Mutating a minibinder against a dynein heavy chain 3 AAA+ lid domain-containing protein

The target is the dynein heavy chain 3 AAA+ lid domain-containing protein from Campylobacterota.

Target sequence: MKIKNNVIKIGKGILLASLLATSTFATEKYTKVDRIKDMLTMAEALDDIQMGLLFRCKDGECVKTGINRIKKVLHTIERVDPKDFLDEEQLHANKFAKKTRSMIEMYLDEIEDAVKDNNQEEILHNYTLAMRQCMSCHLRLRK

Starting minibinder: SLLYRAIKSFARQRVSLFMDPDEEEVSDEEVDLLIDSFKRFMKKRGIDIEDLGVDDDDLREMFDSALEEINRERNQ

The two are predicted to dock like this:
Amino acid sequence: MKIKNNVIKIGKGILLASLLATSTFATEKYTKVDRIKDMLTMAEALDDIQMGLLFRCKDGECVKTGINRIKKVLHTIERVDPKDFLDEEQLHANKFAKKTRSMIEMYLDEIEDAVKDNNQEEILHNYTLAMRQCMSCHLRLRK
Amino acid sequence: SLLYRAIKSFARQRVSLFMDPDEEEVSDEEVDLLIDSFKRFMKKRGIDIEDLGVDDDDLREMFDSALEEINRERNQ
Repeated sequence: MKIKNNVIKIGKGILLASLLATSTFATEKYTKVDRIKDMLTMAEALDDIQMGLLFRCKDGECVKTGINRIKKVLHTIERVDPKDFLDEEQLHANKFAKKTRSMIEMYLDEIEDAVKDNNQEEILHNYTLAMRQCMSCHLRLRK
Repeated sequence: SLLYRAIKSFARQRVSLFMDPDEEEVSDEEVDLLIDSFKRFMKKRGIDIEDLGVDDDDLREMFDSALEEINRERNQ
């Protein structure tokens, strides 16, 4: 029996209990790799929404899937300690970052409604606004 | 080559999403994430990289070269 595998399983049980206790009082660590993976996920999801606009997918599935991937990332970042996401000199802008994420989610909700109504103009309109919010955050916080 | 031009264009667009302005290089793990994202991007557009006869080492070398060029552009 591999000691490594047994230690991992035992450690997972202990870490889960510790994580539950600490999650009452602290947030999970968010690494640079996590951030890059999430940003790539958002870029891929925006591309998926764009492809759904141009080439129609069944029942708007690719648009809905893209929206859900972005929302998952936004919800993950919302739970992250700002110090793990923003550079130290940018911590003063956390309120701006939170508002920007909220606006993105609002536009994504409008896209979902527009998909239900088969309203391509509203899908495009809200997609453009969501994209602008993504770029505004990068232009202000990533220079 | 056309593939290299696509890689450079893709990498230029994606690096702005995650690389801080004062960073000098992308780590090996970060390059791996970028390459995987590129493979998914191309596959969704009907292009399987394996069908082009490019192995993973060749693809990695192309990405390393493209990222070096992009980093030079950022320092201008």

All structures and binding outcomes here come from computation, and none has been measured.

1. Phe41Leu is expected to leave affinity about the same. Position 41, in the binder's second helix, only grazes target Asp47 with either side chain, so the aromatic ring probably contributes little here. Binder Leu33 picks up contact with target Lys37, but the starting design remains the parent sequence.

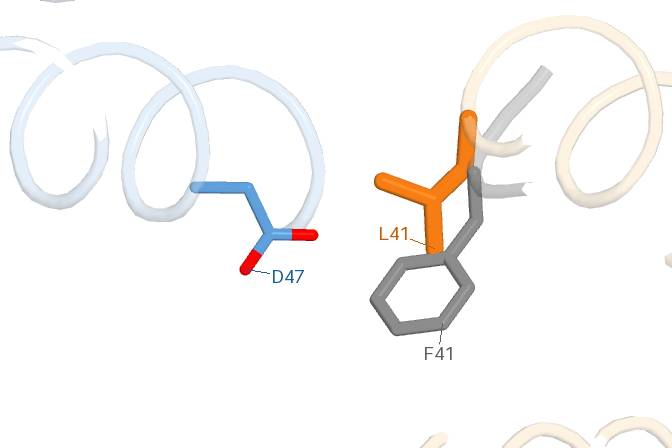
Phe41Leu beside target Asp47, with the old side chain gray, the new one orange and target residues blue, as in all the close-ups. In every panel, a dashed line is a polar contact in that particular model; the text counts only contacts that most of the models share.

2. Glu29Arg/Ser37Arg/Lys44Gln, all in the second helix, is expected to reduce affinity sharply. In the parent, Glu29 rests against target Val33, Ser37 hydrogen-bonds to target Glu44, and Lys44 forms a salt bridge with target Asp48. The variant cannot be placed reliably on the target. Glutamine cannot make that salt bridge and the long arginines may crowd the interface, but their separate effects are unknown.

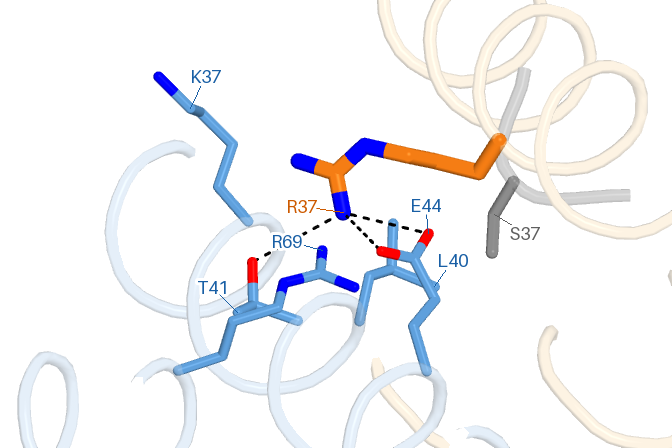
Ser37Arg with target Lys37, Leu40, Thr41, Glu44 and Arg69.

3. With Phe18Leu/Glu30Phe, predicted affinity falls. Both original residues contact target Ile36, Phe18 from the first helix and Glu30 from the second, and Glu30 also pairs with target Lys32. The variant's docking is uncertain. Phenylalanine cannot replace that charge pair, which is one possible cause.

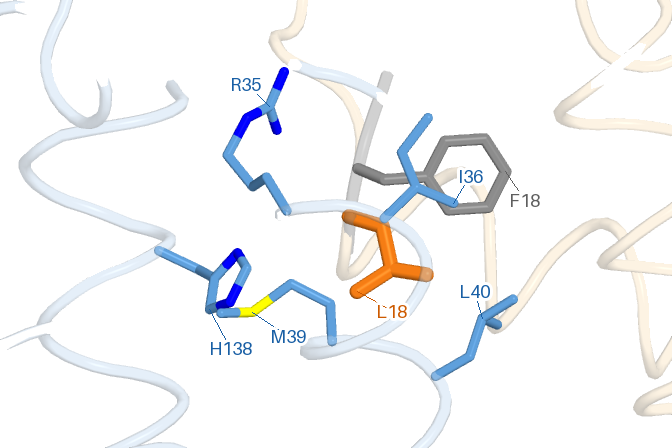
Phe18Leu, laid onto the earlier pose, with target Arg35, Ile36, Met39, Leu40 and His138.

4. Glu30Asp/Leu34Ile/Arg45Lys is expected to reduce affinity, conservative though each change is. Leu34 originally brushes target Leu40, and Arg45 brushes target Asp47 and Met51. No dependable complex emerges to show the new contacts. Aspartate has less reach than glutamate, and both aspartate and isoleucine favor helices less than the residues they replace, so the second helix may suffer.

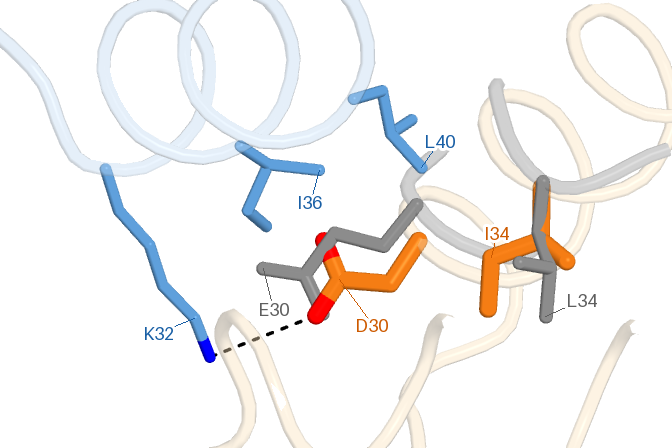
Glu30Asp and Leu34Ile with target Lys32, Ile36 and Leu40.

5. Leu33Arg/Arg45Lys brings a large drop in expected affinity, and the model settles on no clear binding mode. In the parent, Leu33 of the second helix sits lightly against target Val33, Ile36, Lys37 and Leu40. A positive charge plausibly suits neither this hydrophobic patch nor its lysine, although the change at binder position 45 could also contribute.

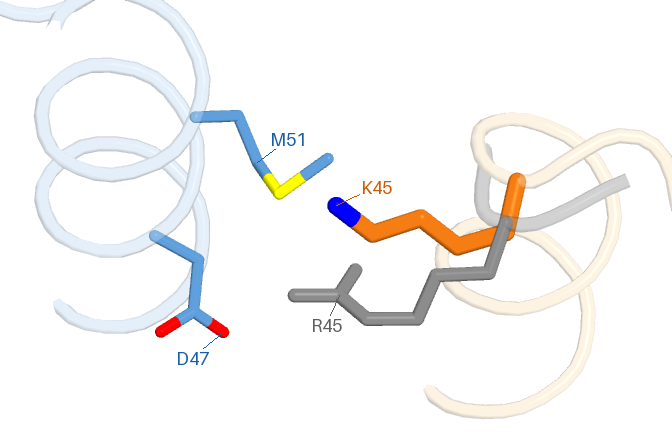
Arg45Lys, laid onto the earlier pose, with target Asp47 and Met51.

6. Leu33Trp alone is expected to reduce affinity, again leaving the docking unresolved. Tryptophan keeps the position hydrophobic, so that property is apparently not enough. Like arginine, it is larger than leucine, suggesting limited room against the target helix.

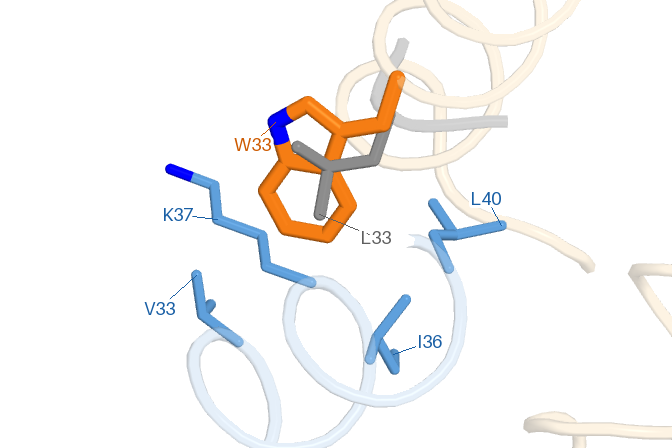
Leu33Trp with target Val33, Ile36, Lys37 and Leu40.

7. For Glu29Val/Lys44Asp, the prediction is weaker binding. The variant has no trustworthy placement, but the parent offers a clue: its Lys44 pairs with target Asp48, which an aspartate would repel. That may outweigh any relief from no longer having a positive charge near target Arg69. Valine's effect on the contact with target Val33 is unknown.

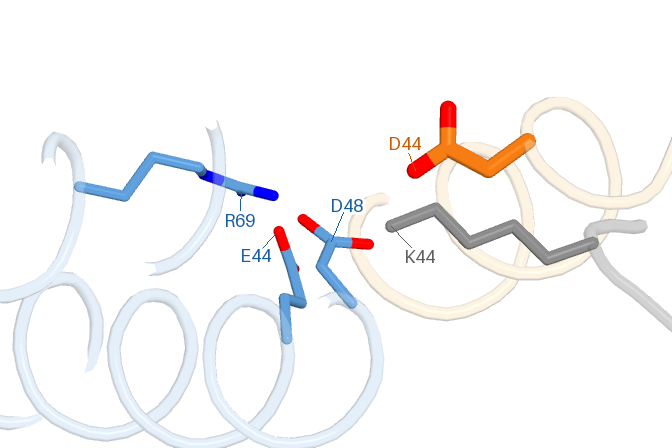
Lys44Asp with target Glu44, Asp48 and Arg69.

8. Arg14Tyr/Glu23Asp/Phe41Ser is expected to reduce affinity. In the parent's first helix, Arg14 lies across target Leu40 and Ala43 and forms a salt bridge with target Asp47. Glu23, in the loop after that helix, pairs with target Lys32. The mutations remove a charge, shorten an acid and strip away a ring, and with no reliable structure the cause stays open.

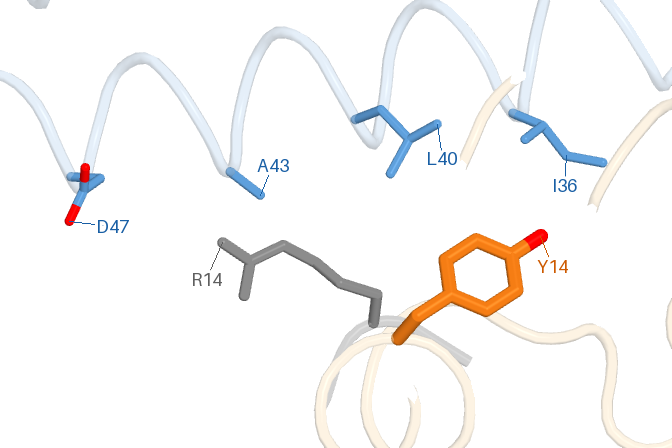
Arg14Tyr with target Ile36, Leu40, Ala43 and Asp47.

9. Leu17Arg/Glu23Asp/Glu30Asp is expected to reduce affinity substantially. Leu17, in the first helix, originally makes glancing contact with target Met39, Ala43 and His138, while both glutamates pair with target Lys32. The new arrangement is uncertain. Putting a charge on a largely nonpolar surface could be costly, as could shortening both partners of the lysine.

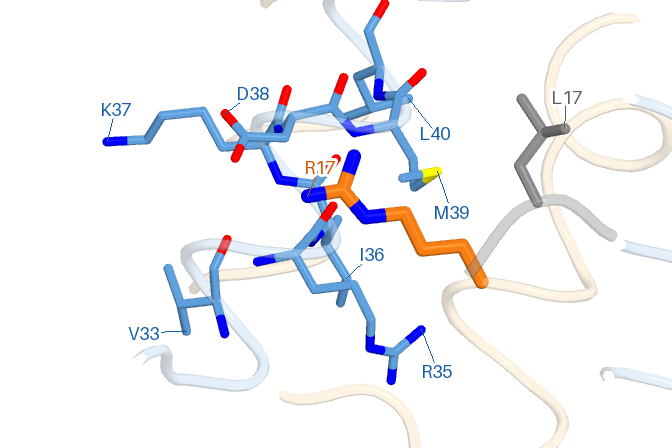
Leu17Arg, laid onto the earlier pose, with target Val33, Arg35, Ile36, Lys37, Asp38, Met39 and Leu40.

10. Glu23Asp by itself makes little difference to expected affinity. The aspartate keeps the salt bridge to target Lys32 and also touches target Lys4. As the binder shifts, its Leu33 meets target Lys37 and its Asp20 loses a salt bridge to target Arg142. This mutation alone therefore seems unlikely to explain rounds 8 and 9. The parent sequence is unchanged.

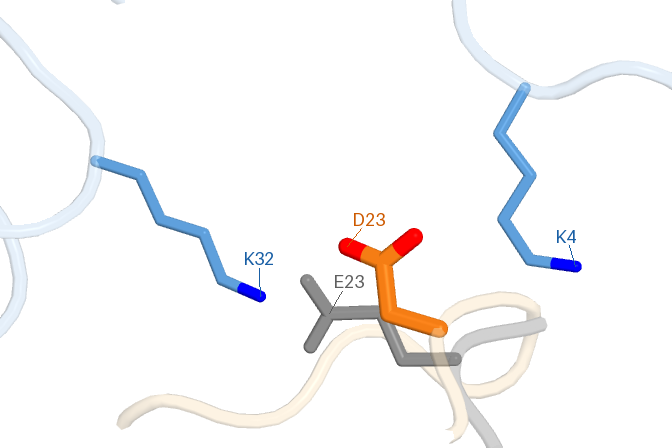
Glu23Asp with target Lys4 and Lys32.

11. Phe18Ile/Val26Leu is expected to enhance affinity greatly and becomes the parent sequence. Where Phe18 contacted target Ile36, the isoleucine engages both Ile36 and Leu40, suggesting that a compact, branched side chain fits this patch well. Binder Asp20 gains a salt bridge to target Arg35, and binder Leu33 contacts target Lys37. Loop position 26 has no lasting target contact before or after, but it could shape the loop, so the credit belongs to the pair.

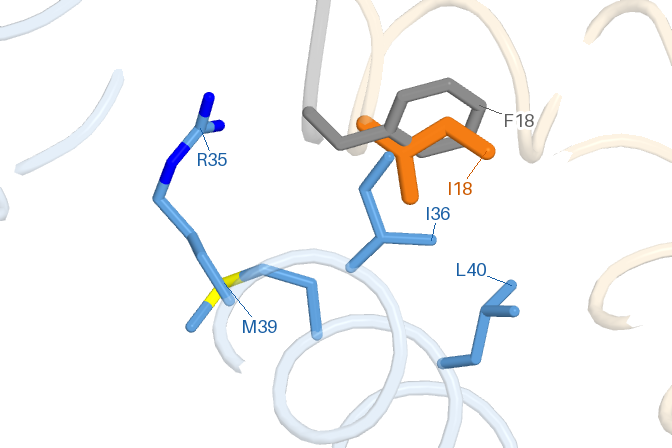
Phe18Ile with target Arg35, Ile36, Met39 and Leu40.

12. Expected affinity falls steeply with Arg14Trp/Ile18Arg/Ser37Asn, and the binder loses any well-defined placement. All three positions contact target Leu40 in the parent, and all three side chains grow. Crowding is plausible, as is a penalty for putting arginine where isoleucine covered hydrophobic surface.

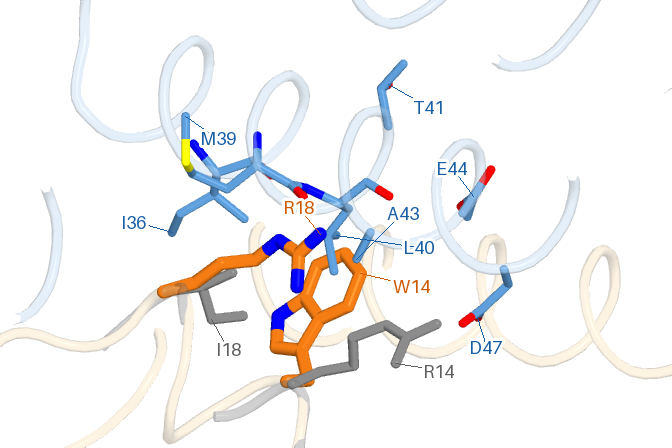
Ile18Arg and Arg14Trp, laid onto the earlier pose, with target Ile36, Met39, Leu40, Thr41, Ala43, Glu44 and Asp47.

13. Leu17Glu/Ser37Ala is expected to reduce affinity. Ala37 still touches target Leu40 but lacks the hydroxyl that bonded to target Glu44. Glu17 keeps only a faint contact with target Ala43, and binder Lys44 no longer rests against target Asp48. Binder Ile18 gains contacts with target Arg35 and Met39, and binder Glu23 pairs with Arg35, apparently without making up the difference. The lost hydrogen bond, the new charge or both could be responsible.

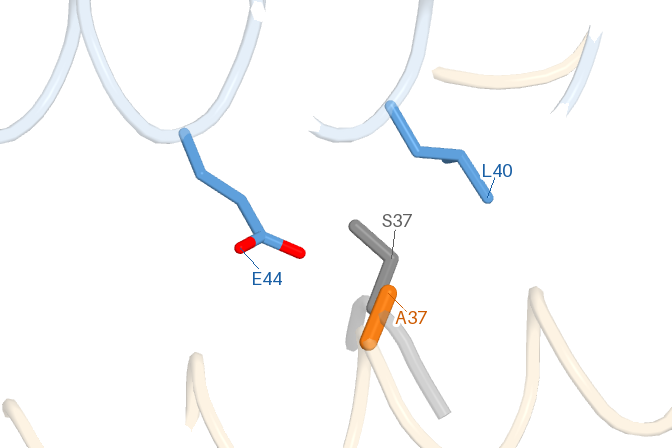
Ser37Ala with target Leu40 and Glu44.

14. Ser9Met/Arg14Lys, both in the first helix, lowers predicted affinity. Position 9 stays clear of the target. Lys14 keeps contact with target Leu40 but loses Ala43 and the salt bridge to Asp47, and binder Lys44 loses its close fit against target Asp48. Keeping a charge evidently does not guarantee keeping its contacts, though the drop cannot be assigned to that salt bridge.

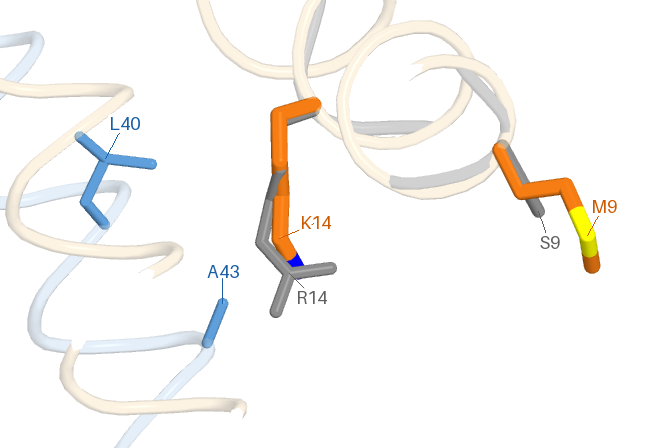
Arg14Lys and Ser9Met, with the old binder laid onto the new pose, alongside target Leu40 and Ala43.

15. Asp20Leu is expected to enhance affinity and is carried forward. This loop residue gives up salt bridges to target Arg35 and Arg142 and instead lies against Arg35. Binder Ile18 gains a backbone hydrogen bond to that arginine and contact with target Met39, while binder Arg40 is no longer near target Arg69. On the cost side, binder Glu23 loses its salt bridge to target Lys32 and binder Asp22 approaches the like-charged target Asp87. Exposed salt bridges often yield little net energy, so nonpolar contact and a better-seated loop may be worth more.

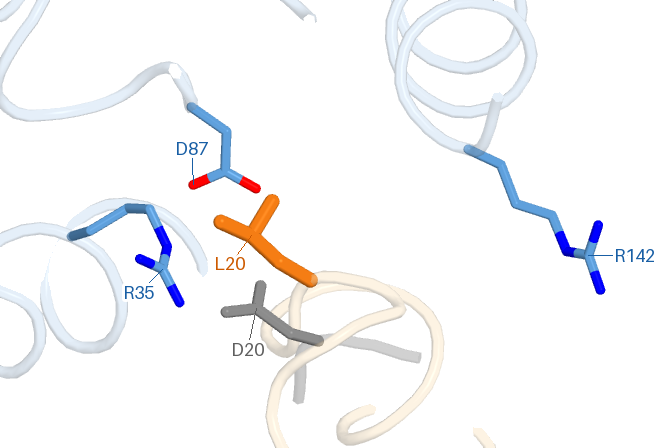
Asp20Leu with target Arg35, Asp87 and Arg142.

16. Ile47Val leaves expected affinity essentially unchanged. Neither side chain makes steady target contact from this loop after the second helix, which probably explains why trimming it matters little. Binder Leu20 gains contact with target Arg142, but the mutation is not kept.

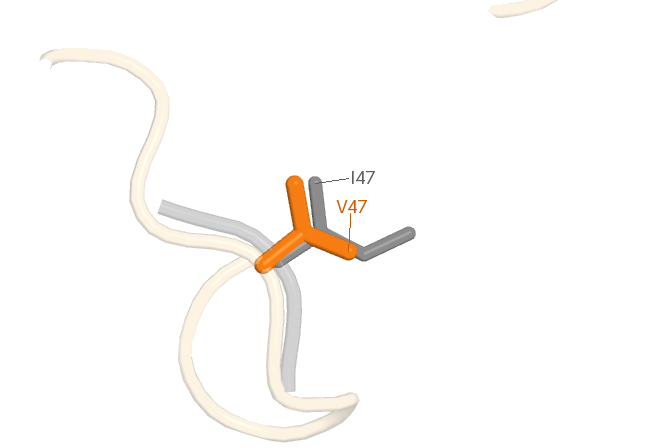
Ile47Val, with no target residue close enough to draw.

17. Leu17Val/Arg40His is also expected to have little effect on affinity. Val17 lightly touches target His138 and Arg142. In the second helix, His40 trades the arginine's salt bridge with target Glu44 for simple contact there and a hydrogen bond to target Asp48. Binder Ser37 shifts its packing from target Leu40 to Glu44, and binder Lys44 loses both its salt bridge to target Asp48 and its proximity to target Arg69. Gains and losses may cancel, and the parent sequence stays.

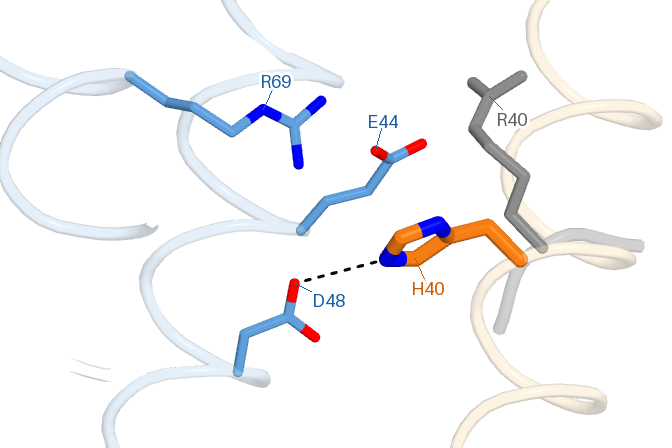
Arg40His with target Glu44, Asp48 and Arg69.

18. Glu23Tyr/Glu30Asp is expected to reduce affinity markedly. Glu23 touched target Lys32 and paired with target Arg35, whereas the tyrosine finds no stable partner. Asp30 keeps the salt bridge to Lys32 and contact with target Ile36, but no longer nestles against Lys32 and Val33. Binder Leu33 and Phe41 gain contacts with target Ile36 and Asp47, respectively. The likely cost is a weaker hold on this basic end of the target helix.

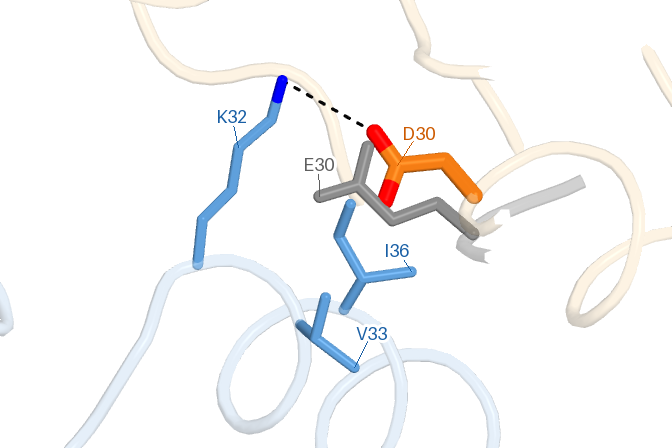
Glu30Asp with target Lys32, Val33 and Ile36.

19. Arg14Gln/Ser16Arg/Asp22Thr is expected to enhance affinity and becomes the parent sequence. In the loop, Thr22 replaces a like-charge encounter with target Asp87 with close contact and hydrogen bonds through both backbone and side chain. Arg16, in the first helix, skims target His138 and Leu139, where serine made no steady contact. Binder Leu17 now touches and forms a backbone hydrogen bond with His138, and binder Pro21 meets target Lys143. Gln14 retains target Leu40 but loses Ala43 and the Asp47 salt bridge, so that bridge is dispensable in this combination. Relief of repulsion is an attractive explanation, but no mutation is isolated.

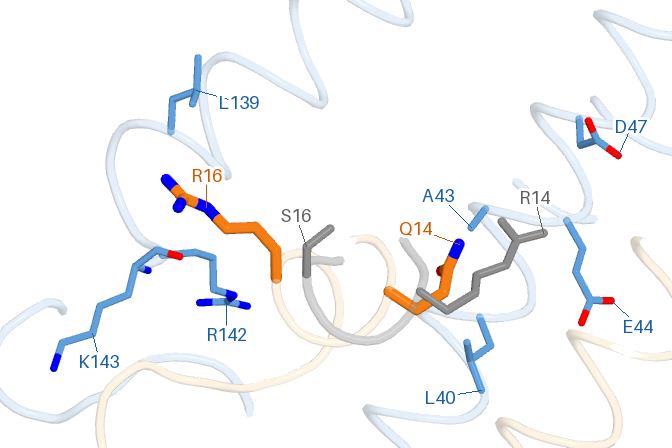
Arg14Gln and Ser16Arg with target Leu40, Ala43, Glu44, Asp47, Leu139, Arg142 and Lys143.

The best design overall is that of round 19, carrying Arg14Gln/Ser16Arg/Phe18Ile/Asp20Leu/Asp22Thr/Val26Leu. Its interface is modelled with confidence, and its expected affinity is far above that of the start.

Final minibinder: SLLYRAIKSFARQQVRLIMLPTEEELSDEEVDLLIDSFKRFMKKRGIDIEDLGVDDDDLREMFDSALEEINRERNQ

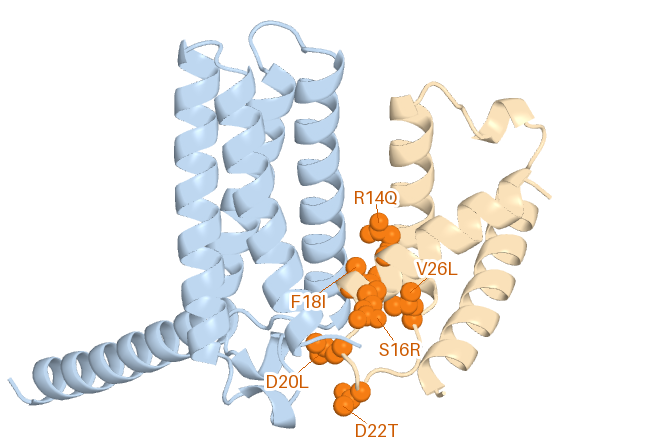
The final complex, with the target pale blue, the binder pale orange and the side chains that differ from the start as orange spheres.

The predictions favor moderately sized aliphatic residues against the target's main helix: binder Ile18 on target Ile36, Met39 and Leu40, Leu33 by target Lys37, and Leu17 by target His138. In the binder's loop, they favor Leu20 against target Arg35, Phe85, Leu86 and Asp87, and a neutral hydrogen-bonding residue such as Thr22 facing Asp87, with Pro21 retained against target Arg142 and Lys143.

Around this core, the favored designs match the target's charges. Binder Glu23 and Glu30 pair with target Arg35 and Lys32, respectively. Further along, binder Ser37 and Arg40 engage target Glu44, while binder Lys44 and Arg45 meet target Asp47, with Lys44 also reaching Asp48.

The clearest thing to avoid is bulk at binder position 33. Charges at 17 or 18, larger residues at 37, loss of the acid at 23, replacement of Glu30 and loss of the positive charge at 44 also accompany lower predicted affinity, though only in combination with other mutations.